# Mutating a minibinder against an iron-sulfur cluster assembly protein

The target is the iron-sulfur cluster assembly accessory protein from Cyanophyceae.

Target sequence: MIQITPTAAQEIKRIQRSRNVPDSFLRLSIAKGGCLDFIYQFSLEMEPQEGDRQYSSRNIKILVDPSDETSLADLNLDFSEDLMGGGFRFSNPIATKICNCGQSFQTSP

Starting binder, the first template: GPDEVSVRARLVDFGGERYFAVRVDSPALERAGLPQYVMYPYDPKRRLSPAEVRRIIEARIREWIRAQQ

The two are predicted to dock like this:
């Protein structure tokens, strides 16, 4: 289950209001640089694309490309400050793994 | 070794503004339960490249590791 913490949801809603797009969707995605080399990211989109998987957490509408669904299924999104500064934090408590050039990846424990 | 740090960063768009999407591979941060995947706002006044952001983040993590000893 994709989960957005209360602090992350508040920050996303603030950004949506600031950009005057309160009904926008949060797209969660994986940027891949190669086998087992990936970074989590997201963006705001006004409309779903064909084939998108749709979810909701704390009134945030979420879009996921079907190819990323398994990899993002248990993603937790938080917003906080730490030694690297303020920002959005991604964690995946359990990873399905498998490197095969765009079909697999390992996530950190 | 346990003090190794590797950082990857790329520029992404969120809400019409740019962010650095960052991945940190560090056994020390992992053991401490600190996040290894983060998005940071891009500061247009500083105009940092992904390579510069990588170096800054690496330096901060190494300072933190030293402070734990």
């Amino acid at each position: 289950m994709i989960q957005i913490t209360p602090t992350a949801a508040q920050e996303i809603k603030r950004i949506q209001r600031s950009r005057n797009v309160p009904d926008s969707f949060l797209r969660l995605s994986i940027a891949k640089g190669g086998c087992l080399d990936f970074i989590y990211q997201f963006s705001l989109e006004m409309e779903p694309q064909e084939g998108d998987r749709q979810y909701s957490s704390r009134n945030i509408k979420i879009l996921v490309d079907p190819s990323d669904e398994t990899s993002l299924a248990d993603l937790n999104l938080d917003f906080s400050e730490d030694l690297m500064g303020g920002g959005f934090r991604f964690s995946n408590p359990i990873a399905t793994k498998i490197c095969n050039c765009g079909q697999s990846f390992q996530t950190s424990p | 070794g346990p003090d190794e740090v590797s950082v990857r960063a790329r520029l992404v768009d969120f809400g019409g503004e740019r962010y650095f999407a960052v991945r940190v591979d560090s056994p020390a941060l992992e053991r401490a339960g600190l996040p290894q995947y983060v998005m940071y706002p891009y500061d247009p006044k500083r105009r940092l490249s992904p390579a510069e952001v990588r170096r800054i983040i690496e330096a901060r993590i190494r300072e933190w590791i030293r402070a734990q000893q």

All structures and outcomes here are computed rather than measured, so real binding may differ.

## The binder's strands and their neighbours

Problem: The first mutant combines R10L in strand 1 with E30R in helix 1. How does it compare with the template?

Solution: It ranks better and becomes the template. Arg10 lies against target Ala31 and Ile39 and hydrogen-bonds to target Gln41, whereas Leu10 meets target Leu36, plausibly a good nonpolar match. Binder Arg8 and Tyr37 gain hydrogen bonds to the target backbone, though binder Phe14 loses some packing. Position 30 has no stable contact either way, but neither mutation is tested alone.

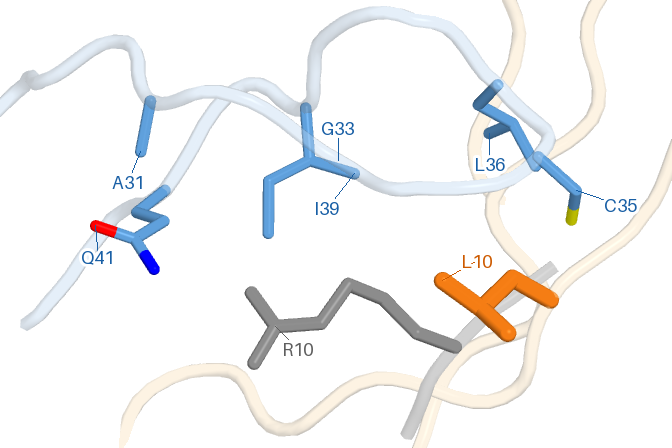
R10L, with the old side chain gray, the new one orange, and target residues including Leu36, Ile39 and Gln41 blue. Dashes in these pictures mark polar contacts in a single prediction; the text goes by what most predictions agree on, which may be fewer bonds.

Problem: What follows from F14K in strand 1 with V38A in strand 3?

Solution: Predicted affinity falls, and the template stays. Phe14 rests on target Phe42, while Lys14 lies against target Gln41. Position 38 keeps its contact with target Arg89. Trading an aromatic pairing for a charged side chain may be costly, though the smaller alanine could also contribute.

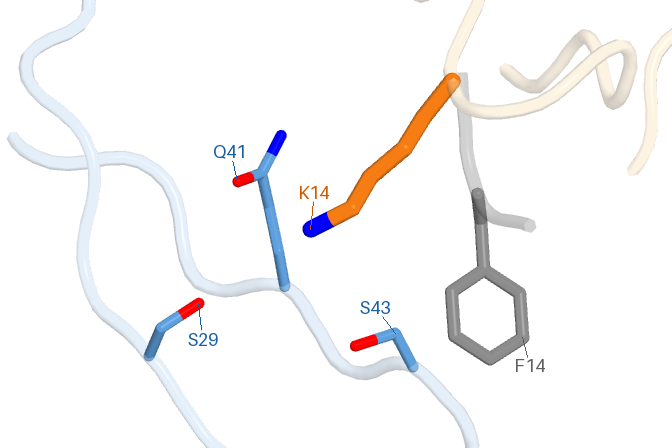
F14K near target Ser29, Gln41 and Ser43, with the old binder laid onto the new pose.

Problem: How does the binder fare with Y19W in strand 2 and Y40L in strand 3?

Solution: The modelled interaction gets stronger, and both mutations are kept. Tyr19 touches target Phe88, and Trp19 also reaches target Ile15, suggesting that the larger ring covers this nonpolar patch better. Leu40, like Tyr40, meets target Met84. The binder also repositions, bringing its Leu10 onto target Ile39, so the gain may have several sources.

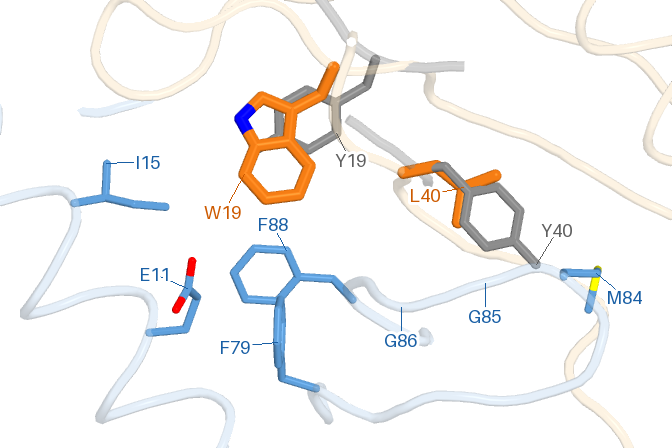
Y19W and Y40L among target residues including Ile15, Met84 and Phe88.

Problem: This mutant carries L34P in a loop and M39V in strand 3. What is the effect?

Solution: It ranks far worse and is dropped, with no reliable binding geometry. In the template, Leu34 grazes target Leu83, while Met39 nestles among target Phe42, Phe88 and Phe90 and pairs with the Phe88 backbone. Valine may be too short for this aromatic cluster, or proline may distort the loop.

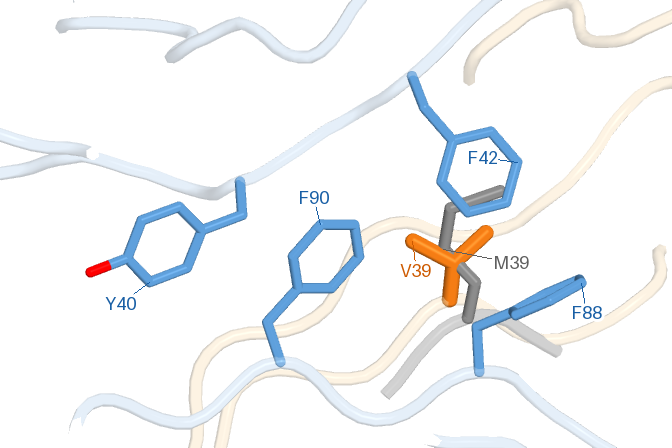
M39V beside target Tyr40, Phe42, Phe88 and Phe90.

Problem: What happens when R8E and M39E put glutamates into strands 1 and 3?

Solution: The pair is predicted to be very damaging and is discarded. The binder cannot be placed with confidence, leaving only the old contacts as clues. Arg8 forms a salt bridge with target Asp37, which glutamate would probably repel, and Glu39 would bring a charge among the target's phenylalanines.

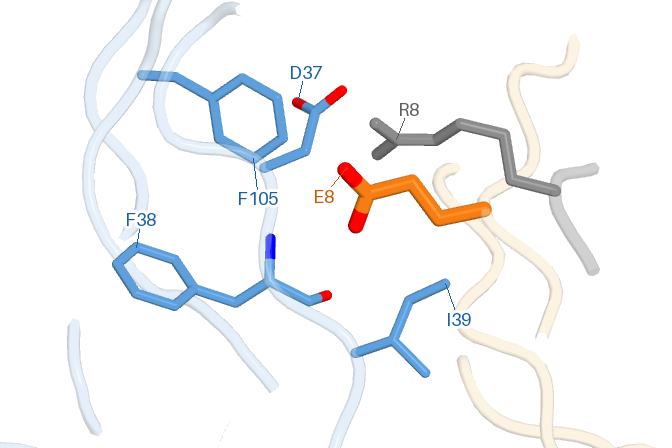
R8E near target Asp37, Phe38 and Ile39, with the mutant laid onto the earlier pose.

Problem: Where does a mutant with W19S in strand 2 and L29F in helix 1 rank?

Solution: It ranks far worse than the template, which stays. Its placement is uncertain, but serine presumably cannot replace the packing of Trp19 on target Ile15 and Phe88. Leu29 only brushes target Met84, and the effect of a ring there cannot be separated out.

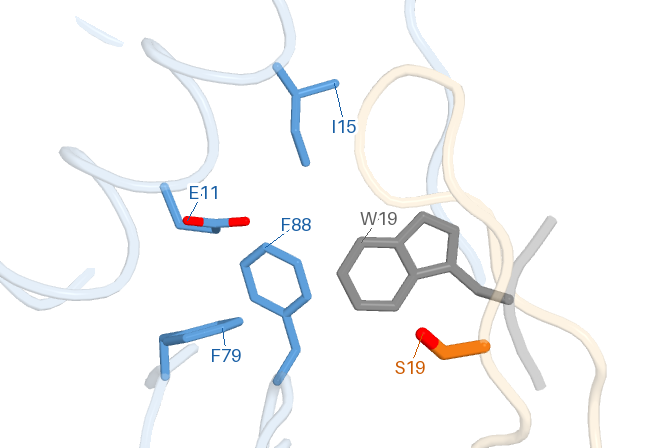
W19S near target Ile15, Phe79 and Phe88, with the mutant superimposed on the earlier pose.

Problem: What does E17L, in strand 2, do alone?

Solution: Predicted affinity falls sharply, so Glu17 stays. Neither side chain holds a stable target contact in this comparison, yet the binder shifts and its Ile57 leaves target Met84. The local contacts do not explain so large a loss.

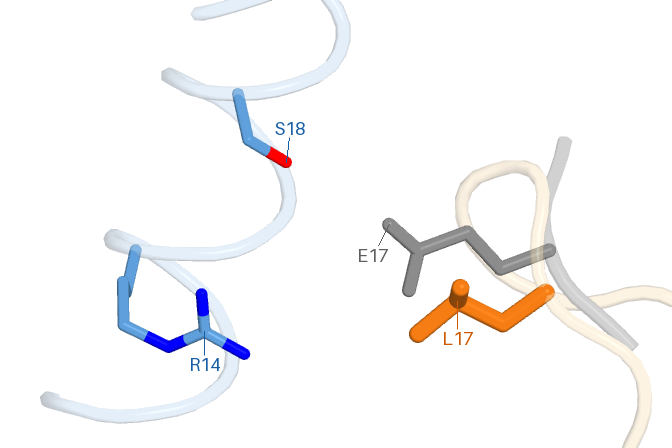
E17L with target Arg14 and Ser18.

Problem: How do R23F in strand 2 and Q36M in strand 3 affect the design?

Solution: They are predicted to be tolerated, ranking about level, and are not adopted. Arg23 hydrogen-bonds to the backbone of target Phe38, which Phe23 merely skims, and position 36 has no stable partner either way. Binder Arg8 loses its salt bridge, but binder Glu17 gains one with target Arg14 and binder Trp19 reaches target Phe79. These changes may offset one another.

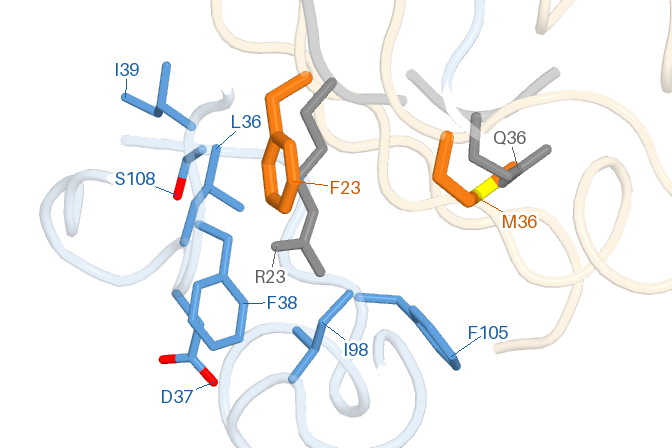
R23F and Q36M with target residues including Leu36, Asp37 and Phe38.

Problem: What if R23F comes with F14I in strand 1 instead?

Solution: This pair is expected to reduce affinity greatly and is rejected, with no dependable pose. In this template Phe14 sits among target Ile15, Leu26, Phe42, Ser43, Leu44 and Phe88. Branched isoleucine may fill that largely nonpolar pocket poorly. The previous mutant's tolerance of R23F fits this reading, although F14I is not isolated.

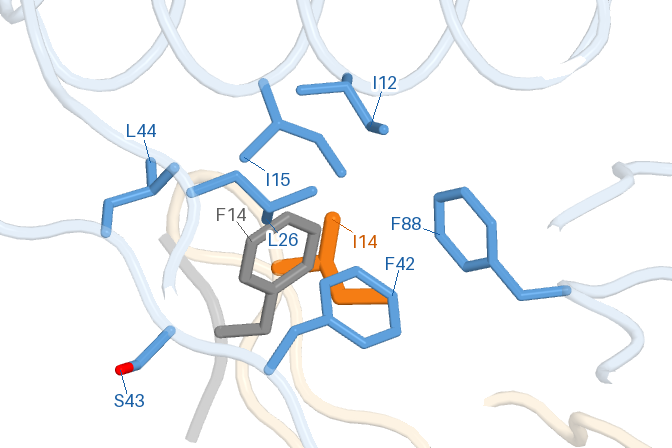
F14I near target Ile15, Leu26, Phe42 and Phe88, with the mutant laid onto the earlier pose.

Problem: Y37Q exchanges a ring for an amide in strand 3. What results?

Solution: Predicted affinity rises, and Gln37 joins the template. It preserves tyrosine's packing on target Tyr40 and Phe90 and the backbone pairing with Phe90, adding contact with target Ile39 and a hydrogen bond to the target Tyr40 backbone. Neighbouring binder Gln36 now also pairs with target Phe90. The slimmer, polar side chain probably lets the strands fit together more closely.

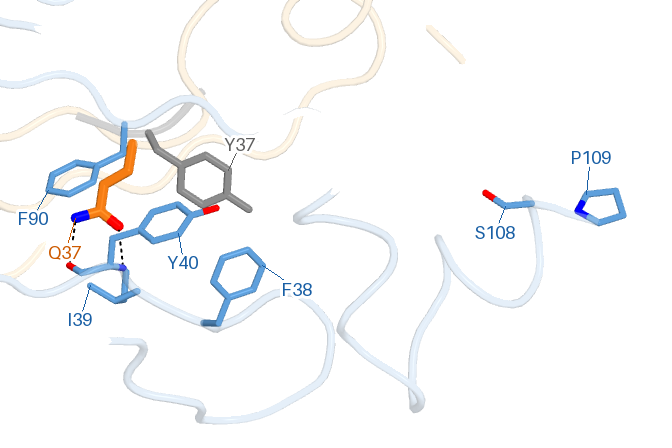
Y37Q beside target Ile39, Tyr40 and Phe90.

## The binder's loops, helix 2 and adjoining strands

Problem: What is expected of G15S, in the loop after strand 1, with E17V in strand 2?

Solution: The modelled interaction gets much weaker, and neither is kept. Gly15 lightly touches target Ile15, Arg19 and Leu44, while Ser15 presses on that arginine. Val17 loses the salt bridge that Glu17 makes with target Arg14 in this template. Binder Phe14 and Trp19 also lose target Phe88 and Phe79 respectively, suggesting that this turn helps position both rings.

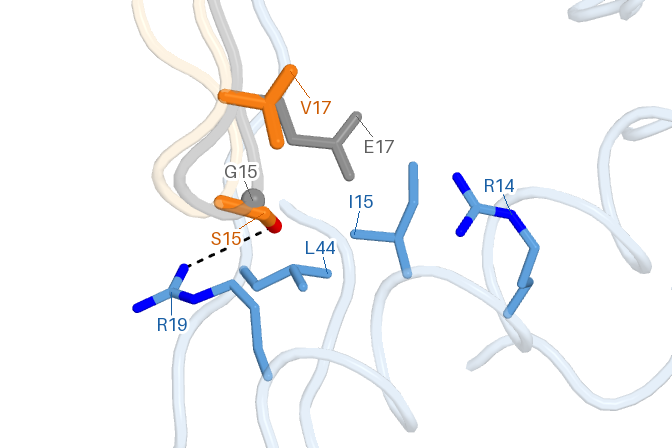
G15S and E17V with target Arg14, Ile15, Arg19 and Leu44.

Problem: How does G15S fare alongside R60Y in helix 2?

Solution: The mutant ranks far worse and is set aside, its docking unresolved. Arg60 lies against target Leu83 and hydrogen-bonds to its backbone, an arrangement tyrosine may not reproduce. Losing the flexibility of Gly15 could matter too.

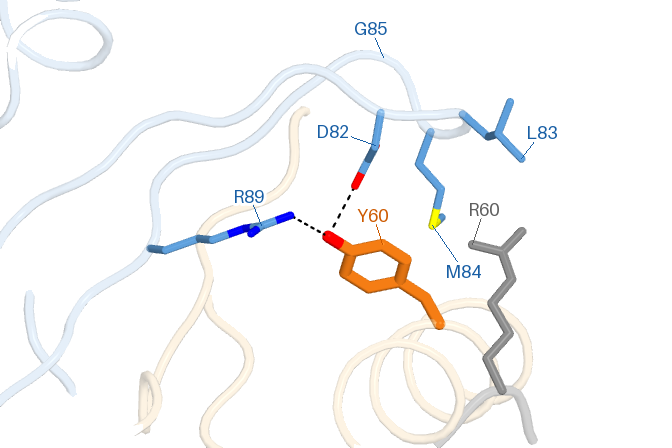
R60Y near target Asp82, Leu83 and Met84.

Problem: Consider P35W in the loop before strand 3, with Q37L in that strand. Which way does the prediction move?

Solution: Predicted affinity falls steeply, and the template stands. No trustworthy complex emerges. Pro35 rests on target Met84 and Arg89, where tryptophan may be too bulky, and leucine cannot supply the side-chain hydrogen bond from Gln37 to the target Tyr40 backbone. Either could account for the loss.

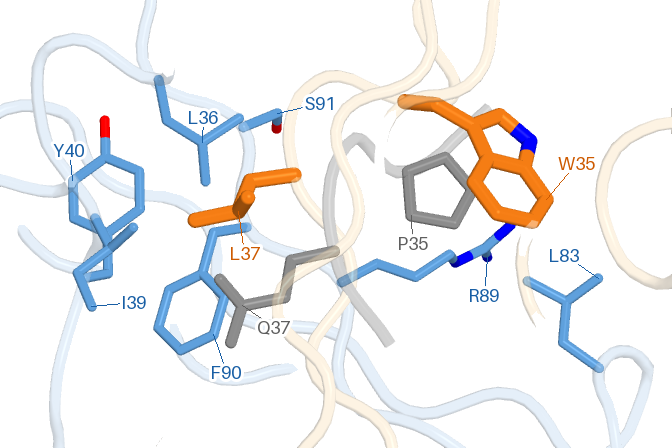
P35W and Q37L with target residues including Tyr40, Arg89 and Phe90.

Problem: What comes of F14M in strand 1 with R60A in helix 2?

Solution: The combination is predicted to be strongly damaging and is not retained. In a shifted pose, Met14 touches target Gln41 and Phe42 but misses the rest of the pocket that Phe14 fills. Ala60 loses the hydrogen bond to target Leu83 and scarcely reaches it. New contacts, such as binder Val53 on target Met84, apparently cannot compensate.

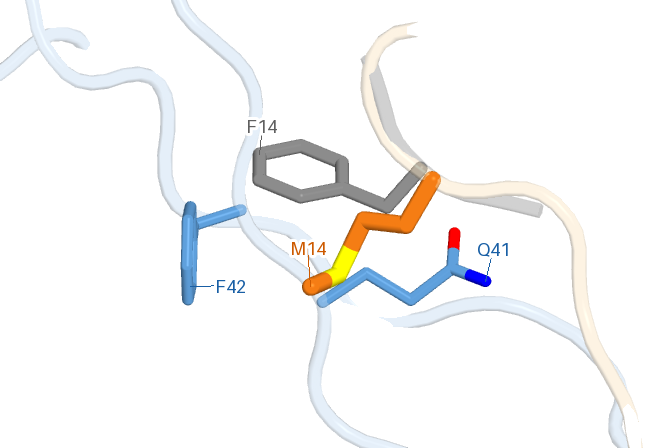
F14M by target Gln41 and Phe42, with the old binder laid onto the new pose.

Problem: E17Y and R23Y place tyrosines in strand 2. How does this mutant rank?

Solution: It ranks far worse, so the template is unchanged. No convincing pose is found. Tyrosine cannot form the salt bridge of Glu17 with target Arg14, and may not match Arg23, which bonds to the target Phe38 backbone and lies along target Phe38 and Ile39. Their separate effects are unknown.

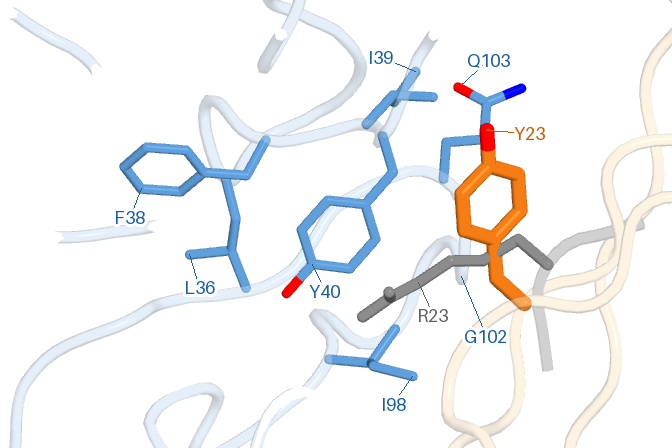
R23Y near target Leu36, Phe38 and Ile39.

Problem: What do D25N in strand 2 and L34Y in the loop before strand 3 do together?

Solution: They are expected to enhance affinity and are carried forward. Leu34 hardly reaches target Leu83, whereas Tyr34 spreads over target Asp82, Leu83 and Met84. A ring with a polar tip plausibly suits this partly acidic, partly nonpolar loop. Asp25 has no stable contact and Asn25 just grazes target Leu36, but the gain belongs to the pair.

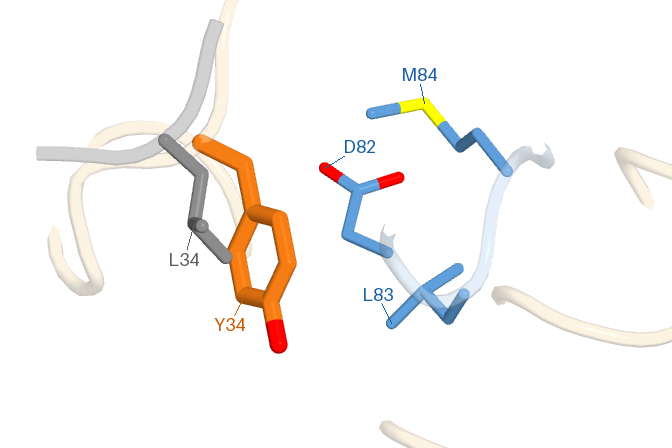
L34Y with target Asp82, Leu83 and Met84.

## The whole interface

The best design carries R10L, Y19W, D25N, E30R, L34Y, Y37Q and Y40L, and ranks far better than the start, with a confidently predicted interface.

Its sequence: GPDEVSVRALLVDFGGERWFAVRVNSPALRRAGYPQQVMLPYDPKRRLSPAEVRRIIEARIREWIRAQQ

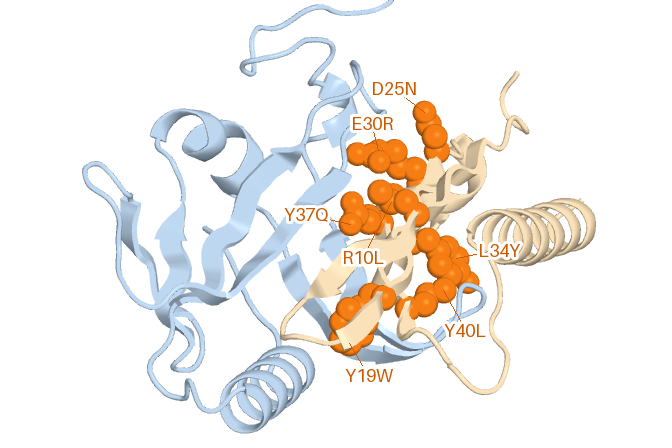
The final complex, with the target pale blue, the binder pale orange and side chains that differ from the start as orange spheres.

The predictions favor large nonpolar side chains on the target's hydrophobic face: binder Phe14 in the pocket around target Phe42, Trp19 on target Ile15, Phe79 and Phe88, and Met39 among target Phe42, Phe88 and Phe90. Binder strand 3 pairs with the target backbone, and glutamine is preferred to tyrosine at its position 37.

Around this core, the favored design covers the target's Leu83 and Met84 loop with binder Tyr34, Pro35, Ile57 and Arg60. Binder Arg8 and Glu17 complement the charges of target Asp37 and Arg14. Binder Arg23 bonds to the target backbone, though one mutant replaces it without net cost.

The clearest single mutation to avoid is E17L. Mutants that replace binder Phe14, Gly15, Pro35, Met39 or Arg60, shrink Trp19 to serine, reverse the charge of Arg8 or put leucine at position 37 also rank worse, although that evidence comes from paired mutations and is less certain for any one position.